Fitting a Minibinder to the Protein Component of Ribonuclease P

A surface rich in lysine and arginine, interrupted by hydrophobic patches and the exposed edge of a sheet, asks a partner to reconcile charge, shape and backbone hydrogen bonding. The protein component of bacterial ribonuclease P posed this problem for a 71-residue minibinder. All structures and effects on binding described here came from computation, and none was measured.

Target sequence: MLLVSTIKSSREIDAVFRSAQRSAQPSVIVLASRTPDGRGPEGRVAFVAGKKTGNAVRRNRSKRVLREAVRRTGGPWGGYDIVVIARANTHSATPEGLDHELRRALARLGVAGEPA

Starting binder sequence: ENKESAEQFGFSLEELISIAKYILKVLVKEEELKSAKIEPIKPYKEGGRISVLVTAHRKKGPPIIFEIELQ

Predicted starting complex, target first:
Amino acid sequence: MLLVSTIKSSREIDAVFRSAQRSAQPSVIVLASRTPDGRGPEGRVAFVAGKKTGNAVRRNRSKRVLREAVRRTGGPWGGYDIVVIARANTHSATPEGLDHELRRALARLGVAGEPA
Amino acid sequence: ENKESAEQFGFSLEELISIAKYILKVLVKEEELKSAKIEPIKPYKEGGRISVLVTAHRKKGPPIIFEIELQ
């Protein structure tokens, strides 16, 4: 509540995220960028659900299933800021499907090794 | 103080704004963004994750509204 902000972007942060890579999968979109120096080695993950993915209940479910998929696949990933974006069908994807999509996206983005 | 709030989220306010702008570029096929507002959503229940609400107004079409939840 302290801050409502329409702030011009920091050039530092914008440059980092402008060079970020993206992988769109059937049930999730994954963005990856290197964690800025000085933020620690642990990696950070953020989850995104837009209003178009459903009502509040469905949006919370989408974020929860994505959070669980990140945990199962080994996130957070050191050295990386990862944003995981729900799609309209995320809430109905199977755990196995989400895990596969997430691993594939991370491998294509160079964050983790490719699955066999 | 505001620095304590930023540390509570695990991202600085500037970082959250930059992430929100990048997400908007991914979600919007065209560079038609007019303005965007970013507001923290206070924890509403015990153990709740901290979220920000982004409302992006476009030159045409309905606003794009999404939540960013921090791990």

In the starting model, the binder's third strand paired with the target's strand around F47 and A49, while its second helix lay across the target's F17, L31, V48, V83 and I85. Each round changed the baseline, the best binder so far.

Round 1 tested N2R in the first helix, where the asparagine had rested against the target's L3. Predicted affinity was essentially unchanged, and the baseline stood. The arginine found no lasting partner, suggesting that the L3 contact was worth little.

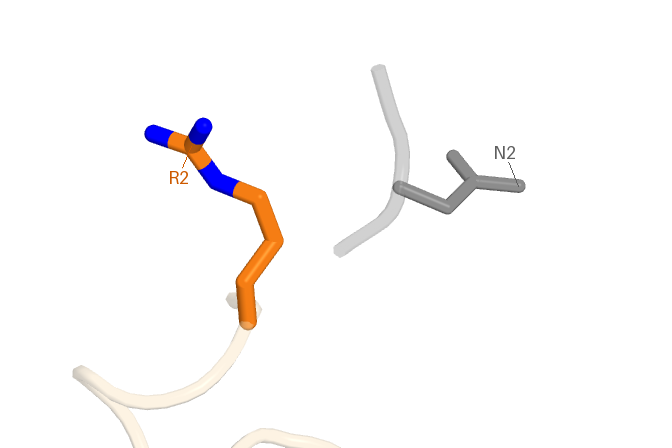
N2R, with the old binder overlaid on the new pose, the old side chain gray and the new one orange; target residues, blue in these views, are too distant to appear. Each close-up shows one of several predicted models, with close polar atoms joined by dashes; a bond that most other predictions lack is treated as absent in the text.

Round 2 combined F11E, I38Y and E67R. On the target, F11 had touched R44, I38 had made a backbone hydrogen bond with S5, and E67 had paired with the backbone of A49 while forming salt bridges to R59 and K63. Predicted affinity fell sharply, and the set was discarded. No reliable binding arrangement emerged. Placing arginine beside two positive residues was a plausible cause, although the three effects could not be separated.

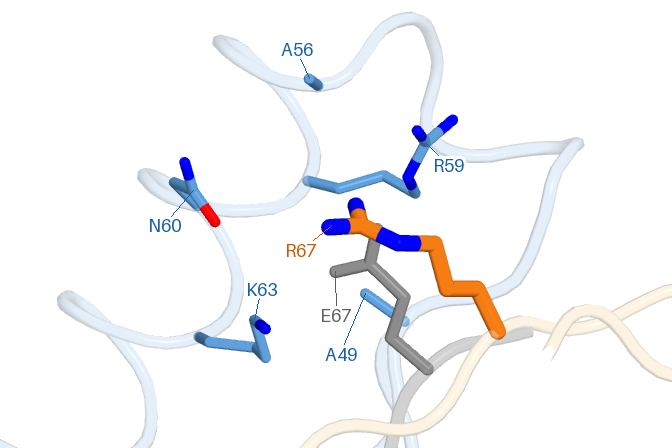
E67R beside the target's A49, R59, N60 and K63.

Round 3 made I38M alone, at the residue bonded to the target's S5 backbone. The change was predicted to be roughly neutral and was not kept. Methionine only grazed the target's L3, V4 and S5, so that hydrogen bond appeared dispensable.

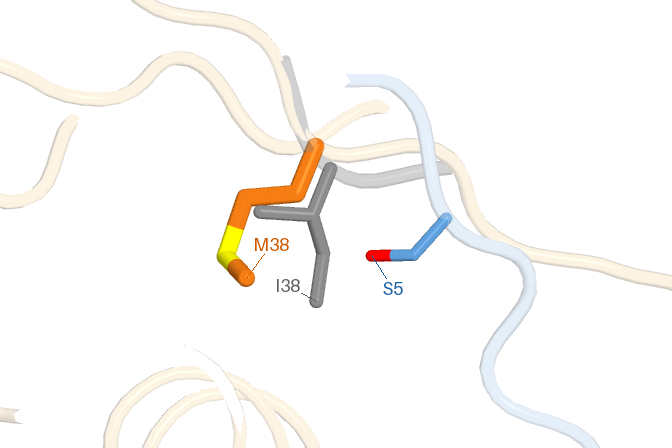
I38M near the target's S5.

In round 4, R49L replaced a second-strand arginine that lay against the similarly charged R67 of the target. Predicted binding held level, leaving the baseline in place. Leucine made no persistent contact, and any relief of repulsion may have been offset by lost packing.

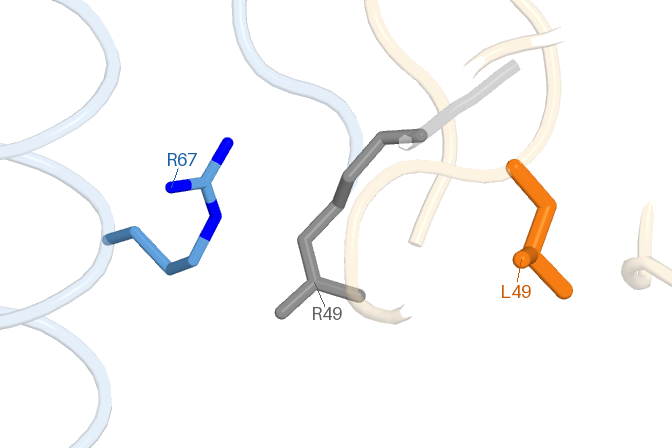
R49L near the target's R67.

Round 5 introduced E67L, removing the carboxylate that bridged the target's R59 and K63. This was predicted to impair binding severely and was rejected. The binder could no longer be placed with confidence. Leucine retains the backbone groups needed for strand pairing, so the missing negative charge was the likely cause, a reading that also fitted arginine at this position.

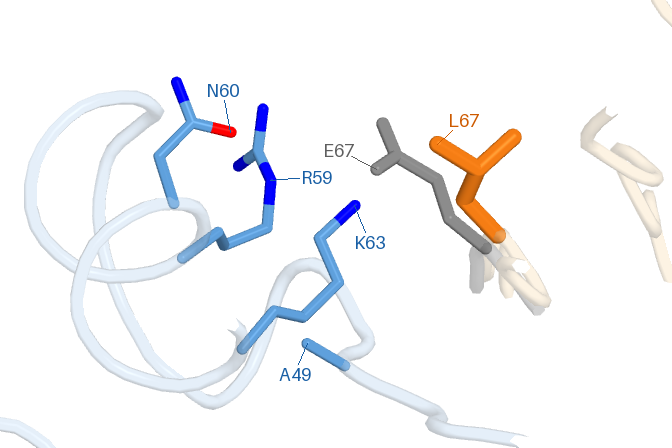
E67L with the target's A49, R59, N60 and K63.

Round 6 joined N2D, F11Y and P40S. N2 and P40 had both touched the target's L3, and F11 had leaned on its R44. Predicted affinity increased, and all three entered the baseline. Y11 kept the R44 contact, whereas D2 and S40 had no regular partners. Added negative charge may have suited this basic target, but the contacts offered no clear explanation, and no single change could be credited.

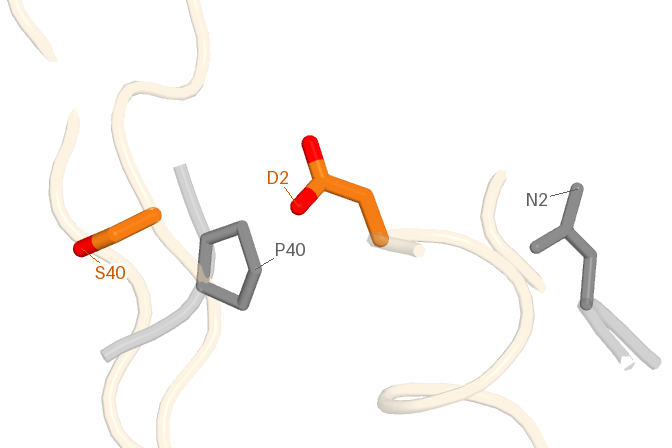
N2D and P40S, with the old binder overlaid on the new pose and no target residue near enough to show.

Round 7 tried I65E in the third strand, where isoleucine packed against the target's K51 and paired with its backbone. Predicted affinity hardly moved, and isoleucine stayed. Glutamate preserved both interactions and added a salt bridge to K51, perhaps gaining only enough to repay the cost of shedding water.

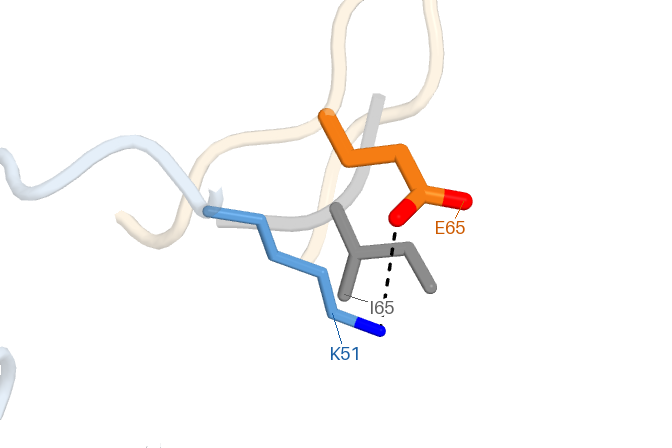
I65E beside the target's K51.

In round 8, F9T altered a first-helix residue with no stable target contact. No appreciable effect on binding was predicted, and the change was set aside. Threonine likewise stayed clear of the target.

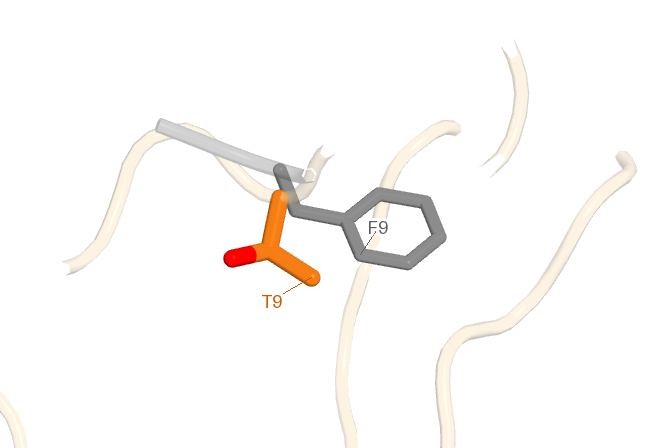
F9T, with the old binder overlaid on the new pose and no target residue in range.

Round 9 turned to V26M in the second helix. In the baseline, valine nestled among the target's I29, L31 and I85. Methionine was predicted to impair binding and was dropped. It touched the target's R22 and L31 but lost I29 and I85, as though the longer chain could not settle into the same hollow.

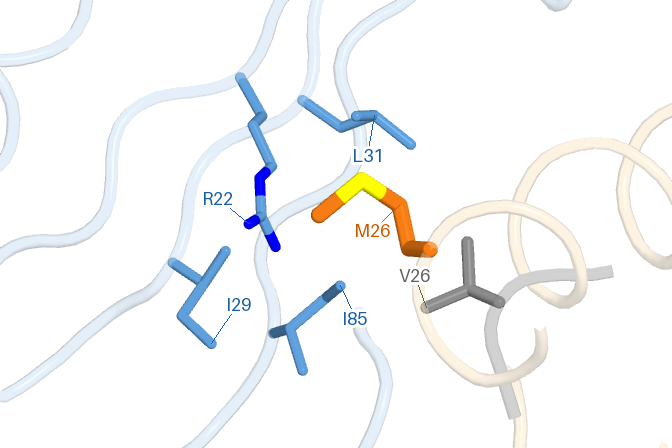
V26M among the target's R22, I29, L31 and I85.

Round 10 tested V26I, adding one carbon to the valine in that cluster. Predicted affinity decreased, so valine remained. Of its three target partners, isoleucine kept only L31. Both larger residues thus gave up the same contacts, which pointed to a tight limit on size.

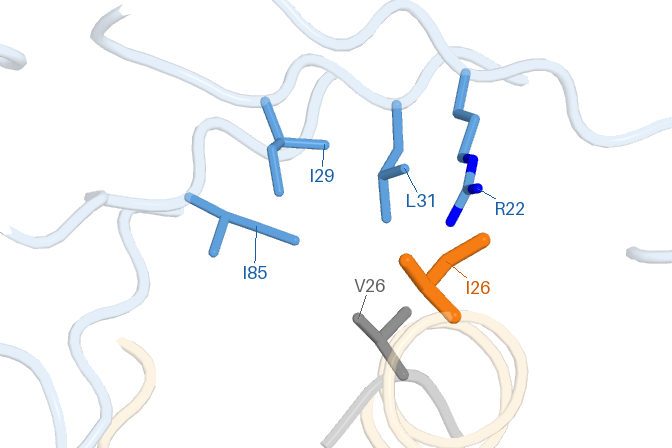
V26I with the target's R22, I29, L31 and I85.

Round 11 combined R49M, I68E and Q71E. R49 had been near the target's R67, I68 had packed on its V48, and Q71 had brushed its V45, F47, R67 and P76. The trio was predicted to impair binding greatly and went no further. The model yielded no dependable pose. Burying a carboxylate against V48 was a reasonable suspect, but I68E was never tested alone.

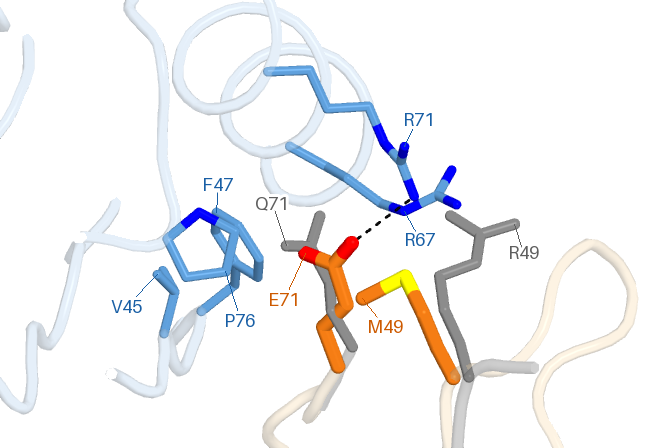
Q71E and R49M near the target's V45, F47, R67, R71 and P76.

Round 12 made F9I, at the phenylalanine that lacked a lasting target partner. It was predicted to improve binding and joined the baseline. Isoleucine made no steady contact either, although the binder's Y22 now reached the target's V83. An adjustment of the binder's internal packing was possible, but the contacts did not establish why isoleucine helped when threonine had not.

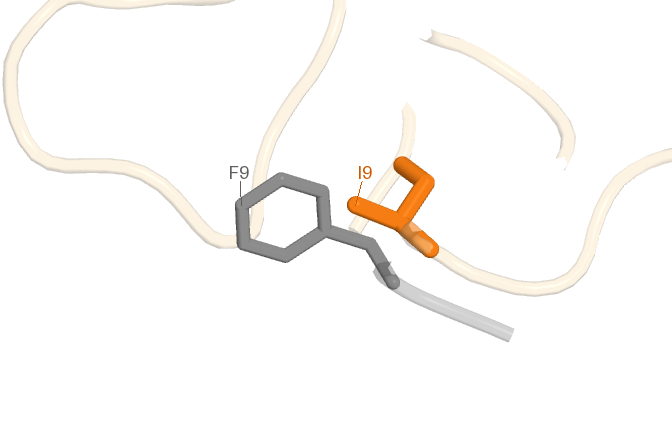
F9I, with no target residue close enough to show.

In round 13, K25R replaced a second-helix lysine lying on the target's F17. Predicted affinity stayed about the same, and lysine was retained. Arginine kept the packing and added a hydrogen bond to the F17 backbone, which may have merely replaced one with water.

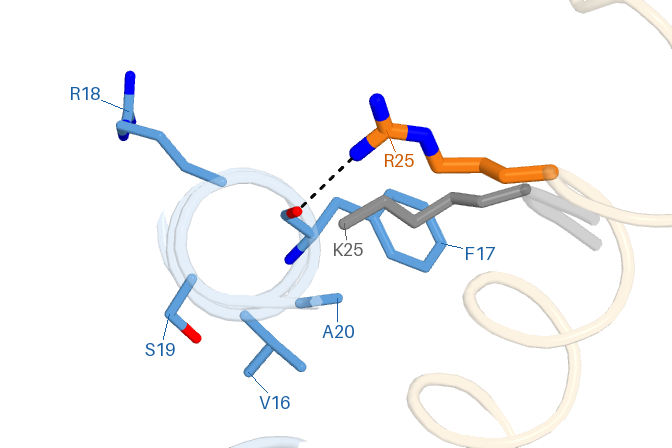
K25R beside the target's V16, F17, R18, S19 and A20.

Round 14 made Y44F, deleting the hydroxyl of a tyrosine hydrogen-bonded to the target's K63. The predicted effect on binding was negligible, and the baseline was unaltered. Phenylalanine had no consistent target contact, implying that the bond contributed little.

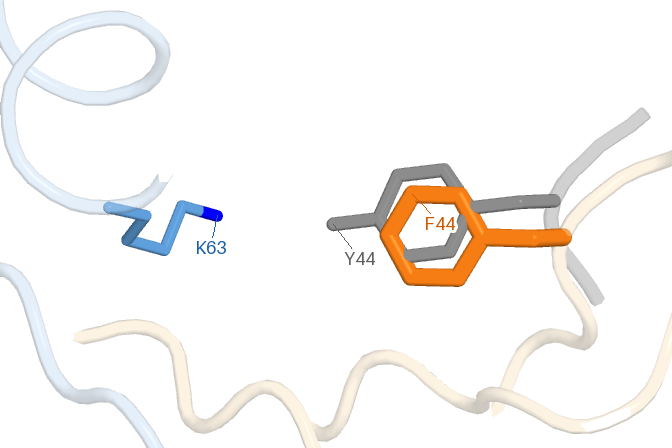
Y44F near the target's K63.

Round 15 brought together Y22D, I38V and L70F. Y22 had packed on the target's A20, L31 and V83 and hydrogen-bonded to the backbone of its Q21 and A32. I38 had skimmed the target's M1, and L70 had touched its A46. Predicted affinity was little changed, and none was adopted. On the target, D22 retained only A20, V38 met L3, and F70 stayed on A46. Either the tyrosine's contacts were expendable or the accompanying changes compensated.

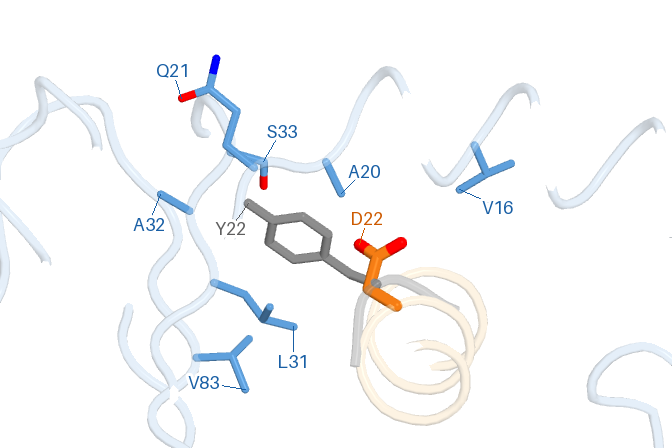
Y22D with the target's A20, Q21, L31, A32 and V83.

Round 16 tested Y22A alone, removing the ring and hydroxyl that made those same contacts. Predicted affinity increased, and this design became the baseline. The binder shifted, bringing its A22 and I19 against the target's F17, while its E14 packed on the target's I13 and its S18 hydrogen-bonded to that residue's backbone. The bulky tyrosine had probably kept the helix from this seating. Aspartate, though also smaller, would be less suited to a hydrophobic neighbor.

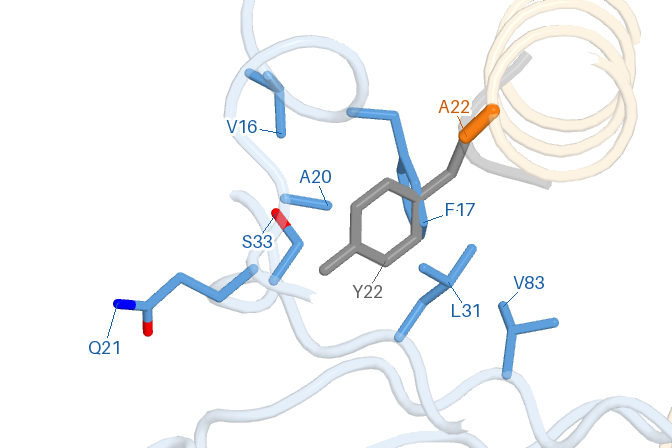
Y22A among the target's F17, A20, Q21, L31 and V83.

Round 17 revisited K25R in the shifted pose, where lysine only glanced off the target's R22. Binding was predicted to be much as before, and the change was not carried forward. Arginine reached the target's F17, but the binder's E14 and S18 lost hold of the target's I13, possibly cancelling any benefit.

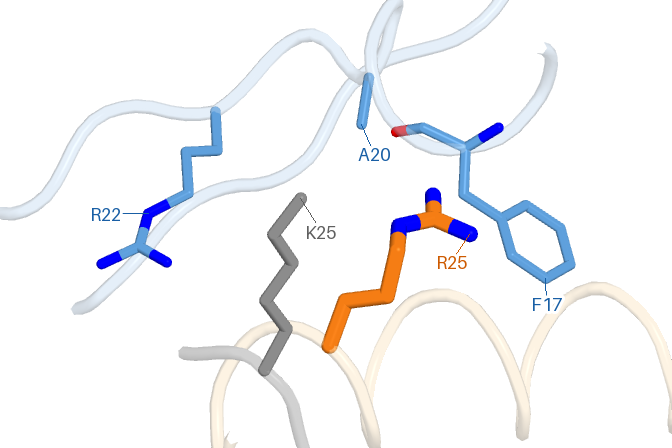
K25R near the target's F17, A20 and R22.

Round 18 combined I9F, A22Y and I23V. I9 had no regular target contact, A22 sat on the target's F17, and I23 packed against its V48, V83 and I85. Predicted affinity decreased steeply, and the baseline was kept. The pose moved and the contacts with the target's I13 disappeared. F9 remained out of contact, Y22 met the target's A20, L31 and S33, and V23 reached only its V48. Reversing two earlier gains while shrinking a central hydrophobic residue probably explained the loss, though the share due to I23V was unknown.

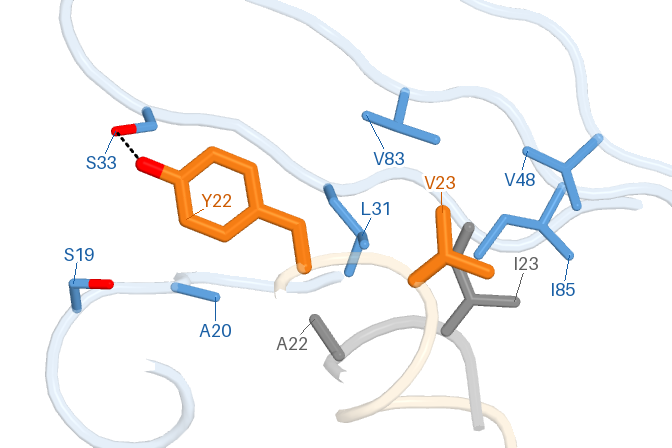
A22Y and I23V with the target's A20, L31, S33, V48, V83 and I85.

The best design was that of round 16, carrying N2D, F9I, F11Y, Y22A and P40S. Its interface was modelled with confidence, and its predicted affinity was far above that of the starting binder.

Final binder sequence: EDKESAEQIGYSLEELISIAKAILKVLVKEEELKSAKIESIKPYKEGGRISVLVTAHRKKGPPIIFEIELQ

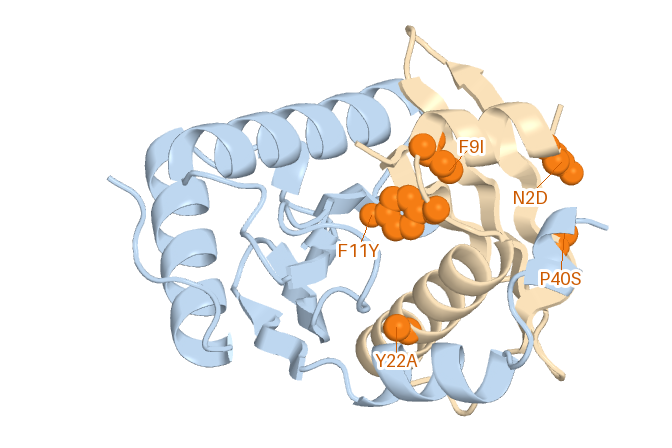
The final complex, with the target pale blue, the binder pale orange and side chains that differ from the start as orange spheres.

The predictions favored a binder whose residues 65, 67, 69 and 71 paired with the target's strand edge, with glutamate at 67 meeting the target's R59 and K63. The binder's E69 and E15 supplied further salt bridges, the former to the target's R67 and the latter to its R39 and R44, although neither was varied. The preferred hydrophobic surface placed alanine at 22 against the target's F17 and valine at 26 among its I29, L31 and I85. It also retained I23, F66 and I68 over the target's V48, on less direct evidence, and isoleucine at 9, away from the interface. The changes to avoid were loss of the negative charge at 67, added bulk at 22 or 26 and, more tentatively, a charge at 68 or a smaller residue at 23. Extra polar contacts at 25 and 65 brought no predicted gain.